The binder covers a mostly helical patch on a phosphopantetheine-binding protein from Actinomycetes. A serine, a methionine and a leucine sit near the middle of the patch, bordered by several acidic side chains and a couple of arginines.

Target sequence: MSDRITEESFVAAFSAALEEVTEEPLPPGFTLDSKFIDLDLDSMSRLEVITCLEDRLQQVIGDRMLGQSFTPRDLLDALNERSSGEKD

The starting design, a 94-residue minibinder: SPLLEELAKEFPPSLVERMRRAREEGDAREFWKLADEVVEELKAAGKDEKVARLLEMAFRKVRASGDPKMIDKATRIIHVYAEEGIKFSFNPYQ

Co-folded model of the target and the binder:
Amino acid sequence: MSDRITEESFVAAFSAALEEVTEEPLPPGFTLDSKFIDLDLDSMSRLEVITCLEDRLQQVIGDRMLGQSFTPRDLLDALNERSSGEKD
Amino acid sequence: SPLLEELAKEFPPSLVERMRRAREEGDAREFWKLADEVVEELKAAGKDEKVARLLEMAFRKVRASGDPKMIDKATRIIHVYAEEGIKFSFNPYQ
């Protein structure tokens, strides 16, 4: 049965996506609760990271979900709430 | 540019001058990058009308560049801001 996205798998996918776009590892001290705006990236580069993240997670992140997500944890929580079926 | 003159009253002169130079040189990607910094501050201050005006200016530069990948990204970003409640006077898909 398909399960929730774990914090560990999400962090791995996000870190890999960020490295693919920027060629740099996740910044020291950046956590799931850090704001996307605190990355040293403009909105186009952040969108590239999100697109790569979608591919790695095999998930679609819609514009509304993206616009209401300020941290990686916001995305993780939103994706998991959607897959629970109760709030889709 | 009236908008850039308004911004010069609120933001560091060096930032606004970099924006003017990017605009004059037709460097749409650099203009977008600089505009992003200003948009984040304007949005945090609740100045949604200026956010919309600045993003429209930046989008028009991206469109004029003719770069289809950059246009696609800018279009999605505008739509994401619209979902956040920013009111635009243009349709980025046209």
């Amino acid at each position: 049965m398909s399960d929730r996205i774990t914090e560990e798998s999400f962090v791995a996918a996000f870190s890999a996506a960020l490295e693919e776009v920027t060629e740099e590892p996740l910044p020291p001290g950046f956590t799931l609760d850090s704001k996307f705006i605190d990355l040293d990236l403009d909105s186009m580069s952040r969108l590239e990271v999100i697109t790569c993240l979608e591919d790695r997670l095999q998930q679609v992140i819609g514009d509304r979900m993206l616009g209401q997500s300020f941290t990686p944890r916001d995305l993780l929580d939103a994706l998991n709430e959607r897959s629970s079926g109760e709030k889709d | 540019s009236p908008l850039l003159e308004e911004l010069a009253k609120e933001f560091p002169p060096s930032l606004v001058e970099r924006m003017r130079r990017a605009r004059e040189e037709g460097d749409a990607r650099e203009f977008w990058k600089l505009a992003d910094e200003v948009v984040e501050e304007l949005k945090a201050a609740g100045k949604d009308e200026k956010v919309a005006r600045l993003l429209e200016m930046a989008f028009r530069k991206v469109r004029a560049s003719g770069d289809p990948k950059m246009i696609d990204k800018a279009t999605r970003i505008i739509h994401v801001y619209a979902e956040e409640g920013i009111k635009f006077s243009f349709n980025p898909y046209q």

All structures and binding outcomes here are computational estimates, and none has been measured.

Two binder helices meet the target. From helix 3, Arg29, Trp32 and Asp36 gather around target Asp42, Ser43 and Met44, while Glu40 pairs with target Arg46. Helix 5 runs from target Met44 past Leu47 and Glu48 to Asp63, Arg64 and Gly67. Mutations always refer to the binder, and each variant is built on the current lead, initially this starting design.

Arg76Lys + His79Phe + Val80Ile comes out far behind in the prediction. All three original helix 5 residues touch target Asp63: Arg76 makes a salt bridge, His79 a hydrogen bond, and Val80 a packing contact. Arg76 also hydrogen-bonds to the backbone of target Ile61. The variant cannot be placed reliably, so I can only infer that a shorter lysine and a nonpolar ring serve these polar groups poorly.

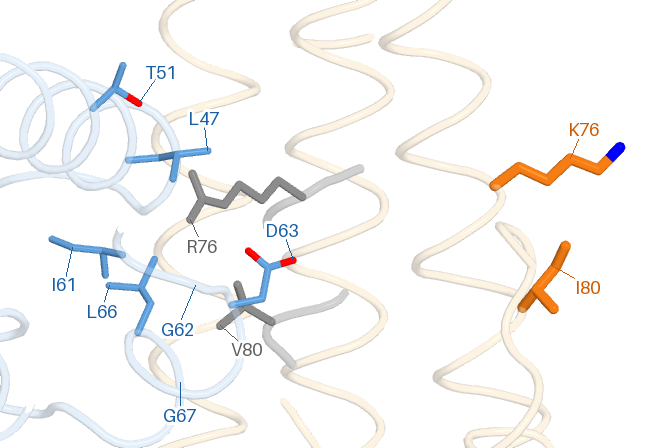
Arg76Lys and Val80Ile laid onto the earlier pose near target Leu47, Ile61 and Asp63, with old side chains gray, new ones orange and target residues blue. Here and below, any dashes link polar atoms that lie close in one sampled model; the discussion ignores those that don't recur across predictions.

Asp36Glu + Ala74Asn + Glu83Leu gives a large predicted loss. In the lead, Asp36 hydrogen-bonds to both the backbone and side chain of target Ser43, Ala74 grazes target Met44, and Glu83 pairs with target Arg64. No dependable pose emerges. Leucine cannot keep that salt bridge, and glutamate's extra methylene may carry its carboxylate past the serine.

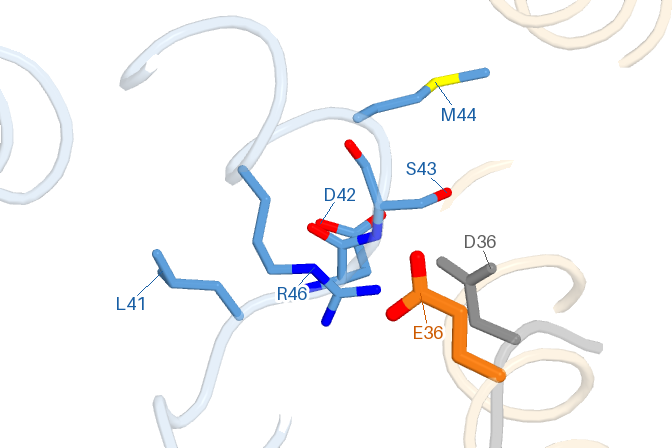
Asp36Glu overlaid on the earlier pose, beside target Asp42, Ser43 and Arg46.

With Ile77Leu + Glu84Met, predicted affinity increases sharply. The partners of these helix 5 positions stay the same: residue 77 lies against target Ser43, Met44 and Leu47, and residue 84 against Gly67. Methionine may cover the exposed glycine surface without the cost of desolvating a carboxylate, or leucine may fit more comfortably, but the two effects are not separated. Both mutations enter the current lead.

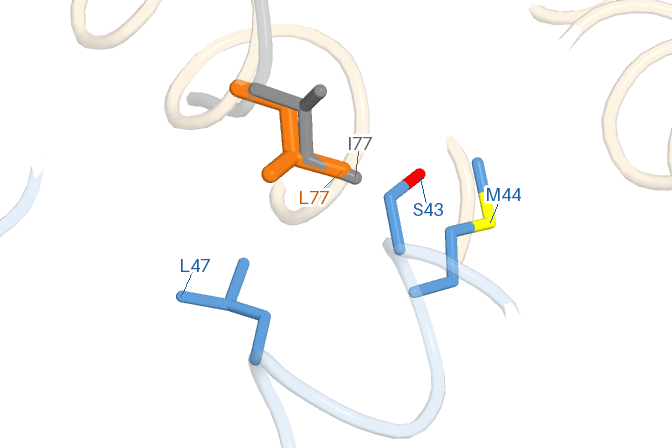
Ile77Leu against target Ser43, Met44 and Leu47.

Arg29Tyr + Asp36Ser + His79Trp is much less likely to bind, by the model. Arg29 had formed a salt bridge with target Asp42 and leaned on Met44, next to Asp36's hydrogen bonds with target Ser43. His79 only brushes target Asp63 in this lead. The new contacts are uncertain, but I suspect the disturbance of two neighbouring polar anchors on helix 3.

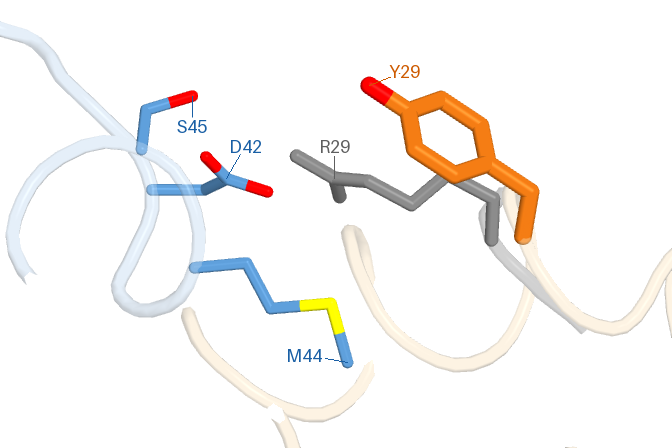
Arg29Tyr superimposed on the earlier pose, with target Asp42, Met44 and Ser45.

For Trp32Met + Asp36His + Val80Tyr, the modelled interface deteriorates severely, leaving no trustworthy arrangement. Trp32 had both covered target Met44 and hydrogen-bonded to Ser43, and methionine lacks the indole NH for that bond. Replacing Asp36 alters the serine's other partner, while tyrosine may be too bulky where Val80 rested against target Asp63 and Leu66.

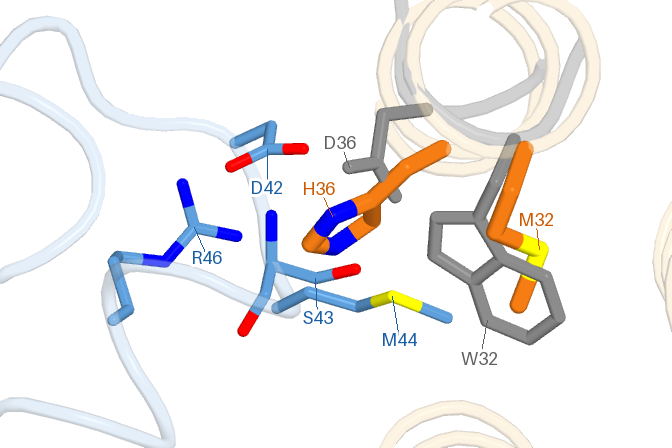
Asp36His and Trp32Met laid onto the earlier pose around target Asp42, Ser43 and Met44.

Val80Leu + Glu83Asp + Met84Thr falls far behind in the prediction. Leu80 retains valine's partners, target Asp63 and Leu66, but the shorter Asp83 scarcely reaches target Arg64, and Thr84 loses the contact with target Gly67. Elsewhere, the lead's salt bridge between Arg76 and target Glu54 disappears. Shortening two side chains seems to loosen this end of helix 5.

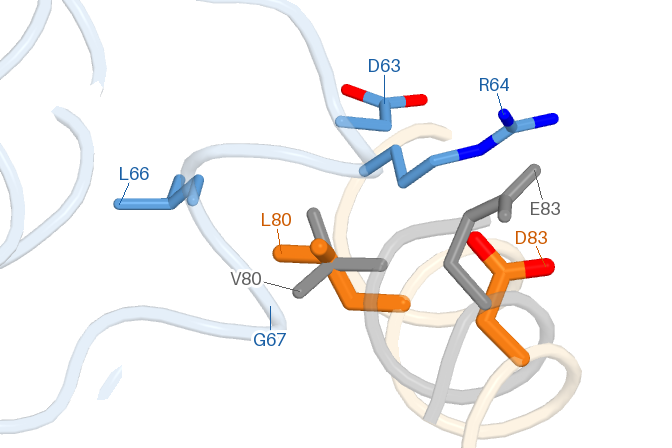
Val80Leu and Glu83Asp alongside target Asp63, Arg64, Leu66 and Gly67.

Predicted affinity decreases steeply with Lys33His + Arg76Met + Glu83Asp. His33 hydrogen-bonds to target Asp42, where lysine simply packed. Met76 lies against target Leu47, Gly62, Asp63 and Leu66, but gives up arginine's salt bridges to Glu54 and Asp63 and its hydrogen bond to the Ile61 backbone. The binder shifts, Asp83 makes only glancing contact, and Met84 leaves target Gly67. The added packing apparently cannot cover these losses.

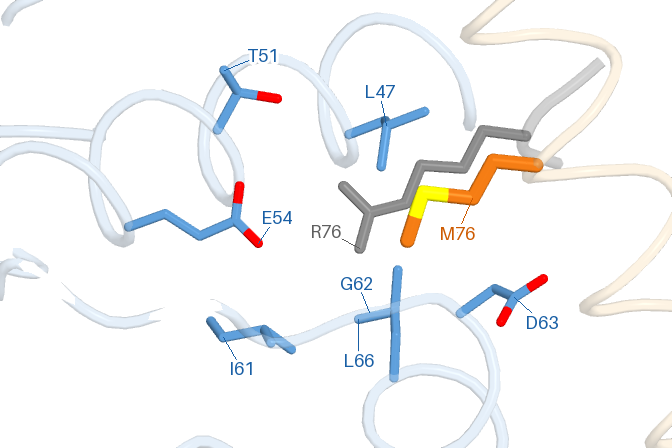
Arg76Met among target Leu47, Glu54, Ile61, Asp63 and Leu66.

Ala74Asn + Glu83Lys brings a heavy predicted loss, with no well-defined binding position. Glu83 had rested against target Asp63 and Arg64, so lysine could put a positive charge beside the arginine. Asparagine also introduces a larger, polar group where Ala74 just met the hydrophobic target Met44. Either could be responsible.

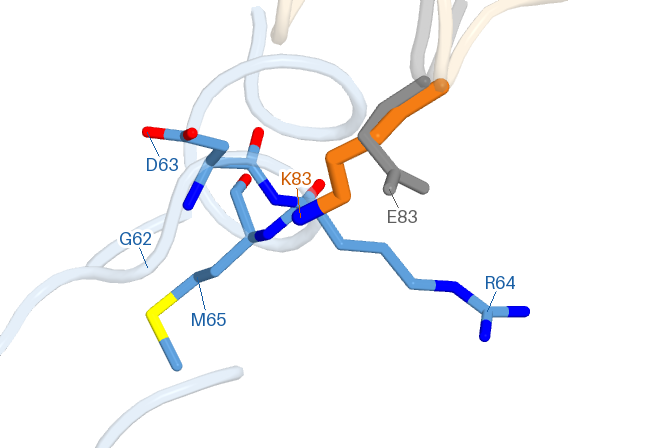
Glu83Lys overlaid on the earlier pose near target Asp63 and Arg64.

By the model, Met70Ile + Leu77Phe + Met84Gln is far less likely to bind. Met70 had touched target Met44, Leu77 the central Ser43, Met44 and Leu47, and Met84 the outlying Gly67. The variant's placement is too doubtful to assign contacts. A rigid ring may crowd the centre, though the branching at 70 and added polarity at 84 could also contribute.

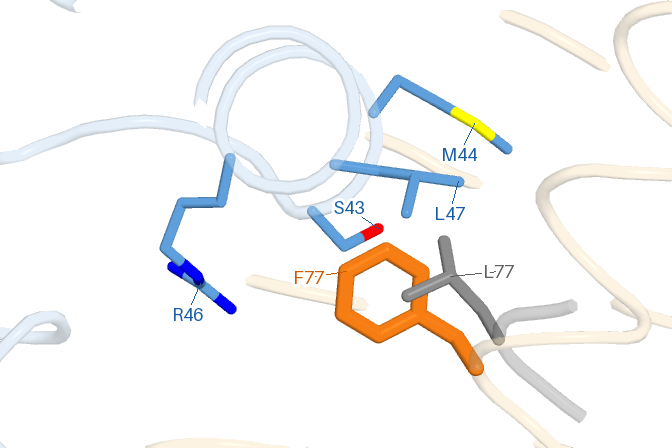
Leu77Phe with target Ser43, Met44, Arg46 and Leu47.

Arg29Leu + Glu40Tyr + Lys73Gln makes the modelled interface deteriorate badly. The original residues formed salt bridges with target Asp42, Arg46 and Glu48, respectively, and every replacement is neutral. No convincing pose remains. Lost charge pairing is a natural explanation, although the bridges need not matter equally.

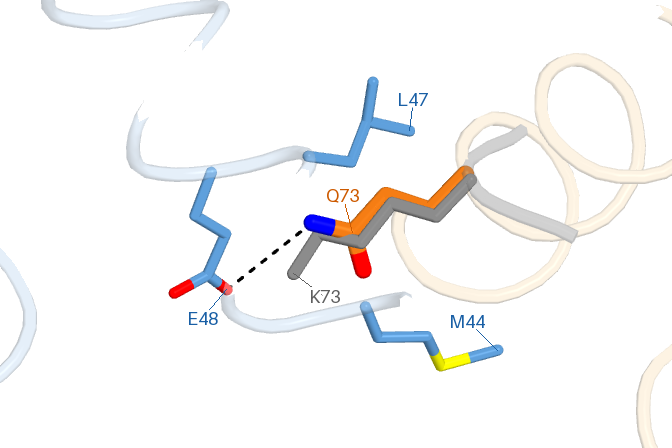
Lys73Gln beside target Met44, Leu47 and Glu48.

Asp36Ser + Glu40Val + Arg76Phe comes out a long way behind in the prediction, again without a reliable pose. In the lead, these positions make polar contacts with target Ser43 and Arg46 on one side and Glu54, Ile61 and Asp63 on the other. Valine and phenylalanine cannot reproduce them, and serine has less reach than aspartate, so both helices plausibly lose their footing.

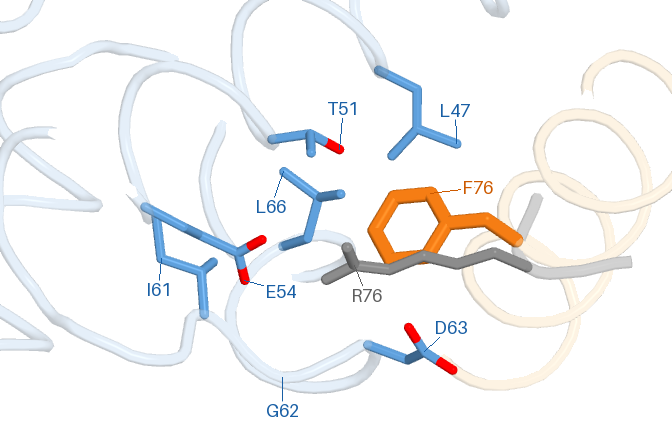
Arg76Phe superimposed on the earlier pose, with target Leu47, Glu54, Ile61 and Asp63.

With Asp36Glu + Ala74Leu + Leu77Ile, the predicted loss is large and the new contacts cannot be trusted. Glutamate keeps Asp36's charge but changes its reach toward target Ser43, while Leu74 adds bulk where alanine skimmed target Met44. Isoleucine already occupied the central position 77 in the starting design, which makes the other two mutations likelier suspects.

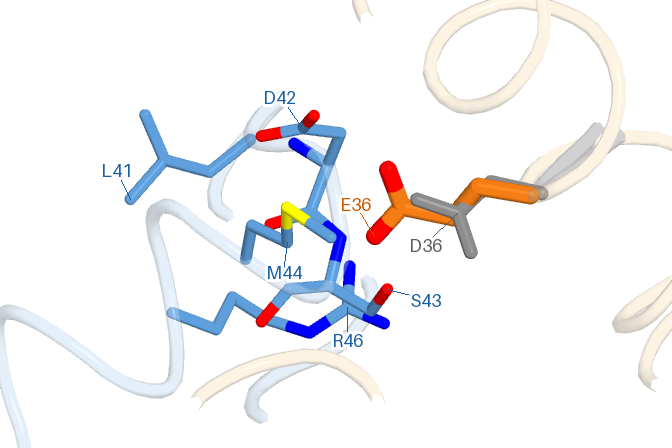
Asp36Glu laid onto the earlier pose next to target Asp42, Ser43 and Met44.

Glu40Val + Leu77Ile + His79Arg comes out ahead in the prediction. Val40 still touches target Ile37 but loses the salt bridge to Arg46, which therefore looks dispensable. Ile77 keeps leucine's partners, and Arg79 only brushes target Asp63, as histidine did. A close approach of like charges between binder Asp36 and target Asp42 also goes away, though it did so in two losing variants as well. A more positive binder may simply suit this acidic patch. All three mutations are carried forward, and the return to isoleucine suggests, without proving, that Met84 mattered in the earlier gain.

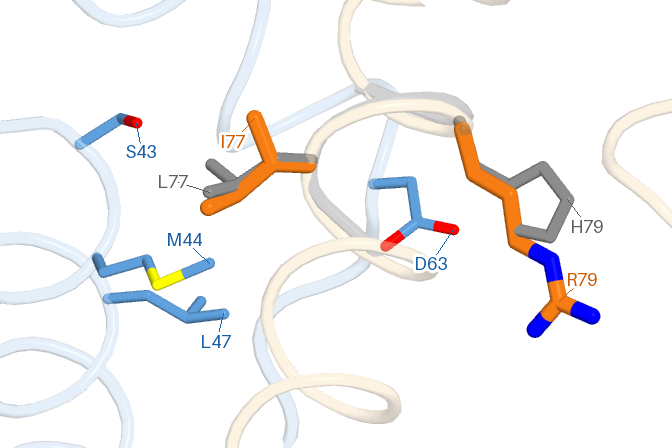
Leu77Ile and His79Arg with target Ser43, Met44, Leu47 and Asp63.

Arg23Glu + Arg63Leu + Asp72Glu yields a predicted gain. These binder positions lie on helices 2, 4 and 5, and none makes a persistent contact with the target before or after mutation. The contacts do not explain the result. This variant becomes the current lead.

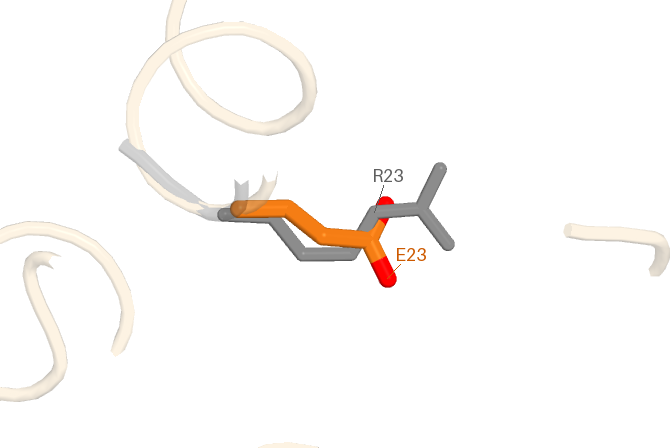
Arg23Glu, with no target residue near enough to be drawn.

For Asp36Glu + Val80Leu + Glu83Gln, predicted affinity decreases greatly. Glu36 keeps the hydrogen bonds to target Ser43, but loses the packing against Asp42 and the salt bridge to Arg46 that aspartate makes in this lead. Glutamate can thus reach the serine, and any penalty may lie in its fit with the neighbours. Leu80 keeps target Leu66 but loses Asp63, and Gln83 only skims the surface. Although Arg79 gains a salt bridge to target Asp63, Arg76 parts from target Glu54 and Met84 from target Gly67.

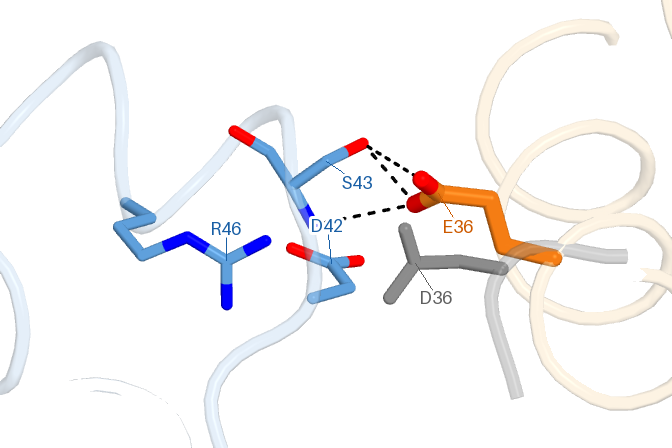
Asp36Glu beside target Asp42, Ser43 and Arg46.

Lys33Ile + Lys73Asp + Arg79Lys leaves the design much less likely to bind, by the model. Residue 33 still rests on target Asp42, and residue 79 still grazes target Asp63. The conspicuous change is at 73: aspartate stays against target Leu47, but sets a negative charge beside Glu48, where lysine made a salt bridge. That reversal is the most plausible cause, although it was not tried alone.

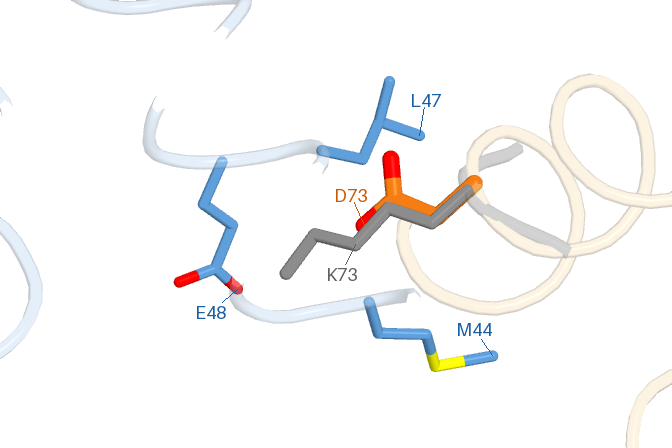
Lys73Asp next to target Met44, Leu47 and Glu48.

The best design overall carries Arg23Glu + Glu40Val + Arg63Leu + Asp72Glu + His79Arg + Glu84Met, with position 77 back at its original isoleucine. It comes out far ahead of the starting design in the prediction, and its interface is modelled with confidence.

Final sequence: SPLLEELAKEFPPSLVERMRRAEEEGDAREFWKLADEVVVELKAAGKDEKVARLLEMAFRKVLASGDPKMIEKATRIIRVYAEMGIKFSFNPYQ

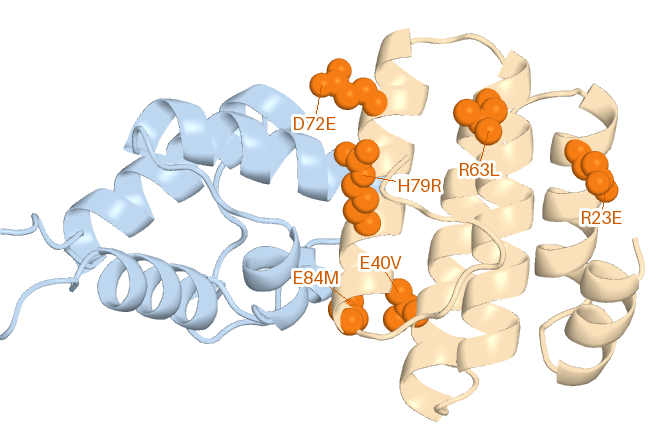
The whole final complex, with the target pale blue, the binder pale orange and side chains that differ from the start as orange spheres.

The predictions favor a binder that covers target Met44 and Leu47 with hydrophobic side chains and matches the polar groups around them. Since mutations always came in groups, the preferences at individual positions remain inferences. The centre is carried by binder Trp32, Met70 and an aliphatic residue at 77, either isoleucine or leucine. Around it, the model prefers long, positive side chains: Arg29 for target Asp42, Lys73 for target Glu48, and Arg76 for target Glu54, Asp63 and the Ile61 backbone. Position 36 favors the short carboxylate of aspartate, which joins Trp32 in hydrogen-bonding to target Ser43 and also pairs with target Arg46. Toward the end of helix 5, the preferred set is a compact Val80, a full-length Glu83 against target Asp63 and Arg64, and Met84 over target Gly67.

Binder positions 40 and 79 have room for change. The predictions argue against neutralizing or reversing the positive charges at 29, 73 and 76, replacing Asp36 or Glu83 even conservatively, adding bulk at 74, 77 or 80, and putting a polar side chain at 84.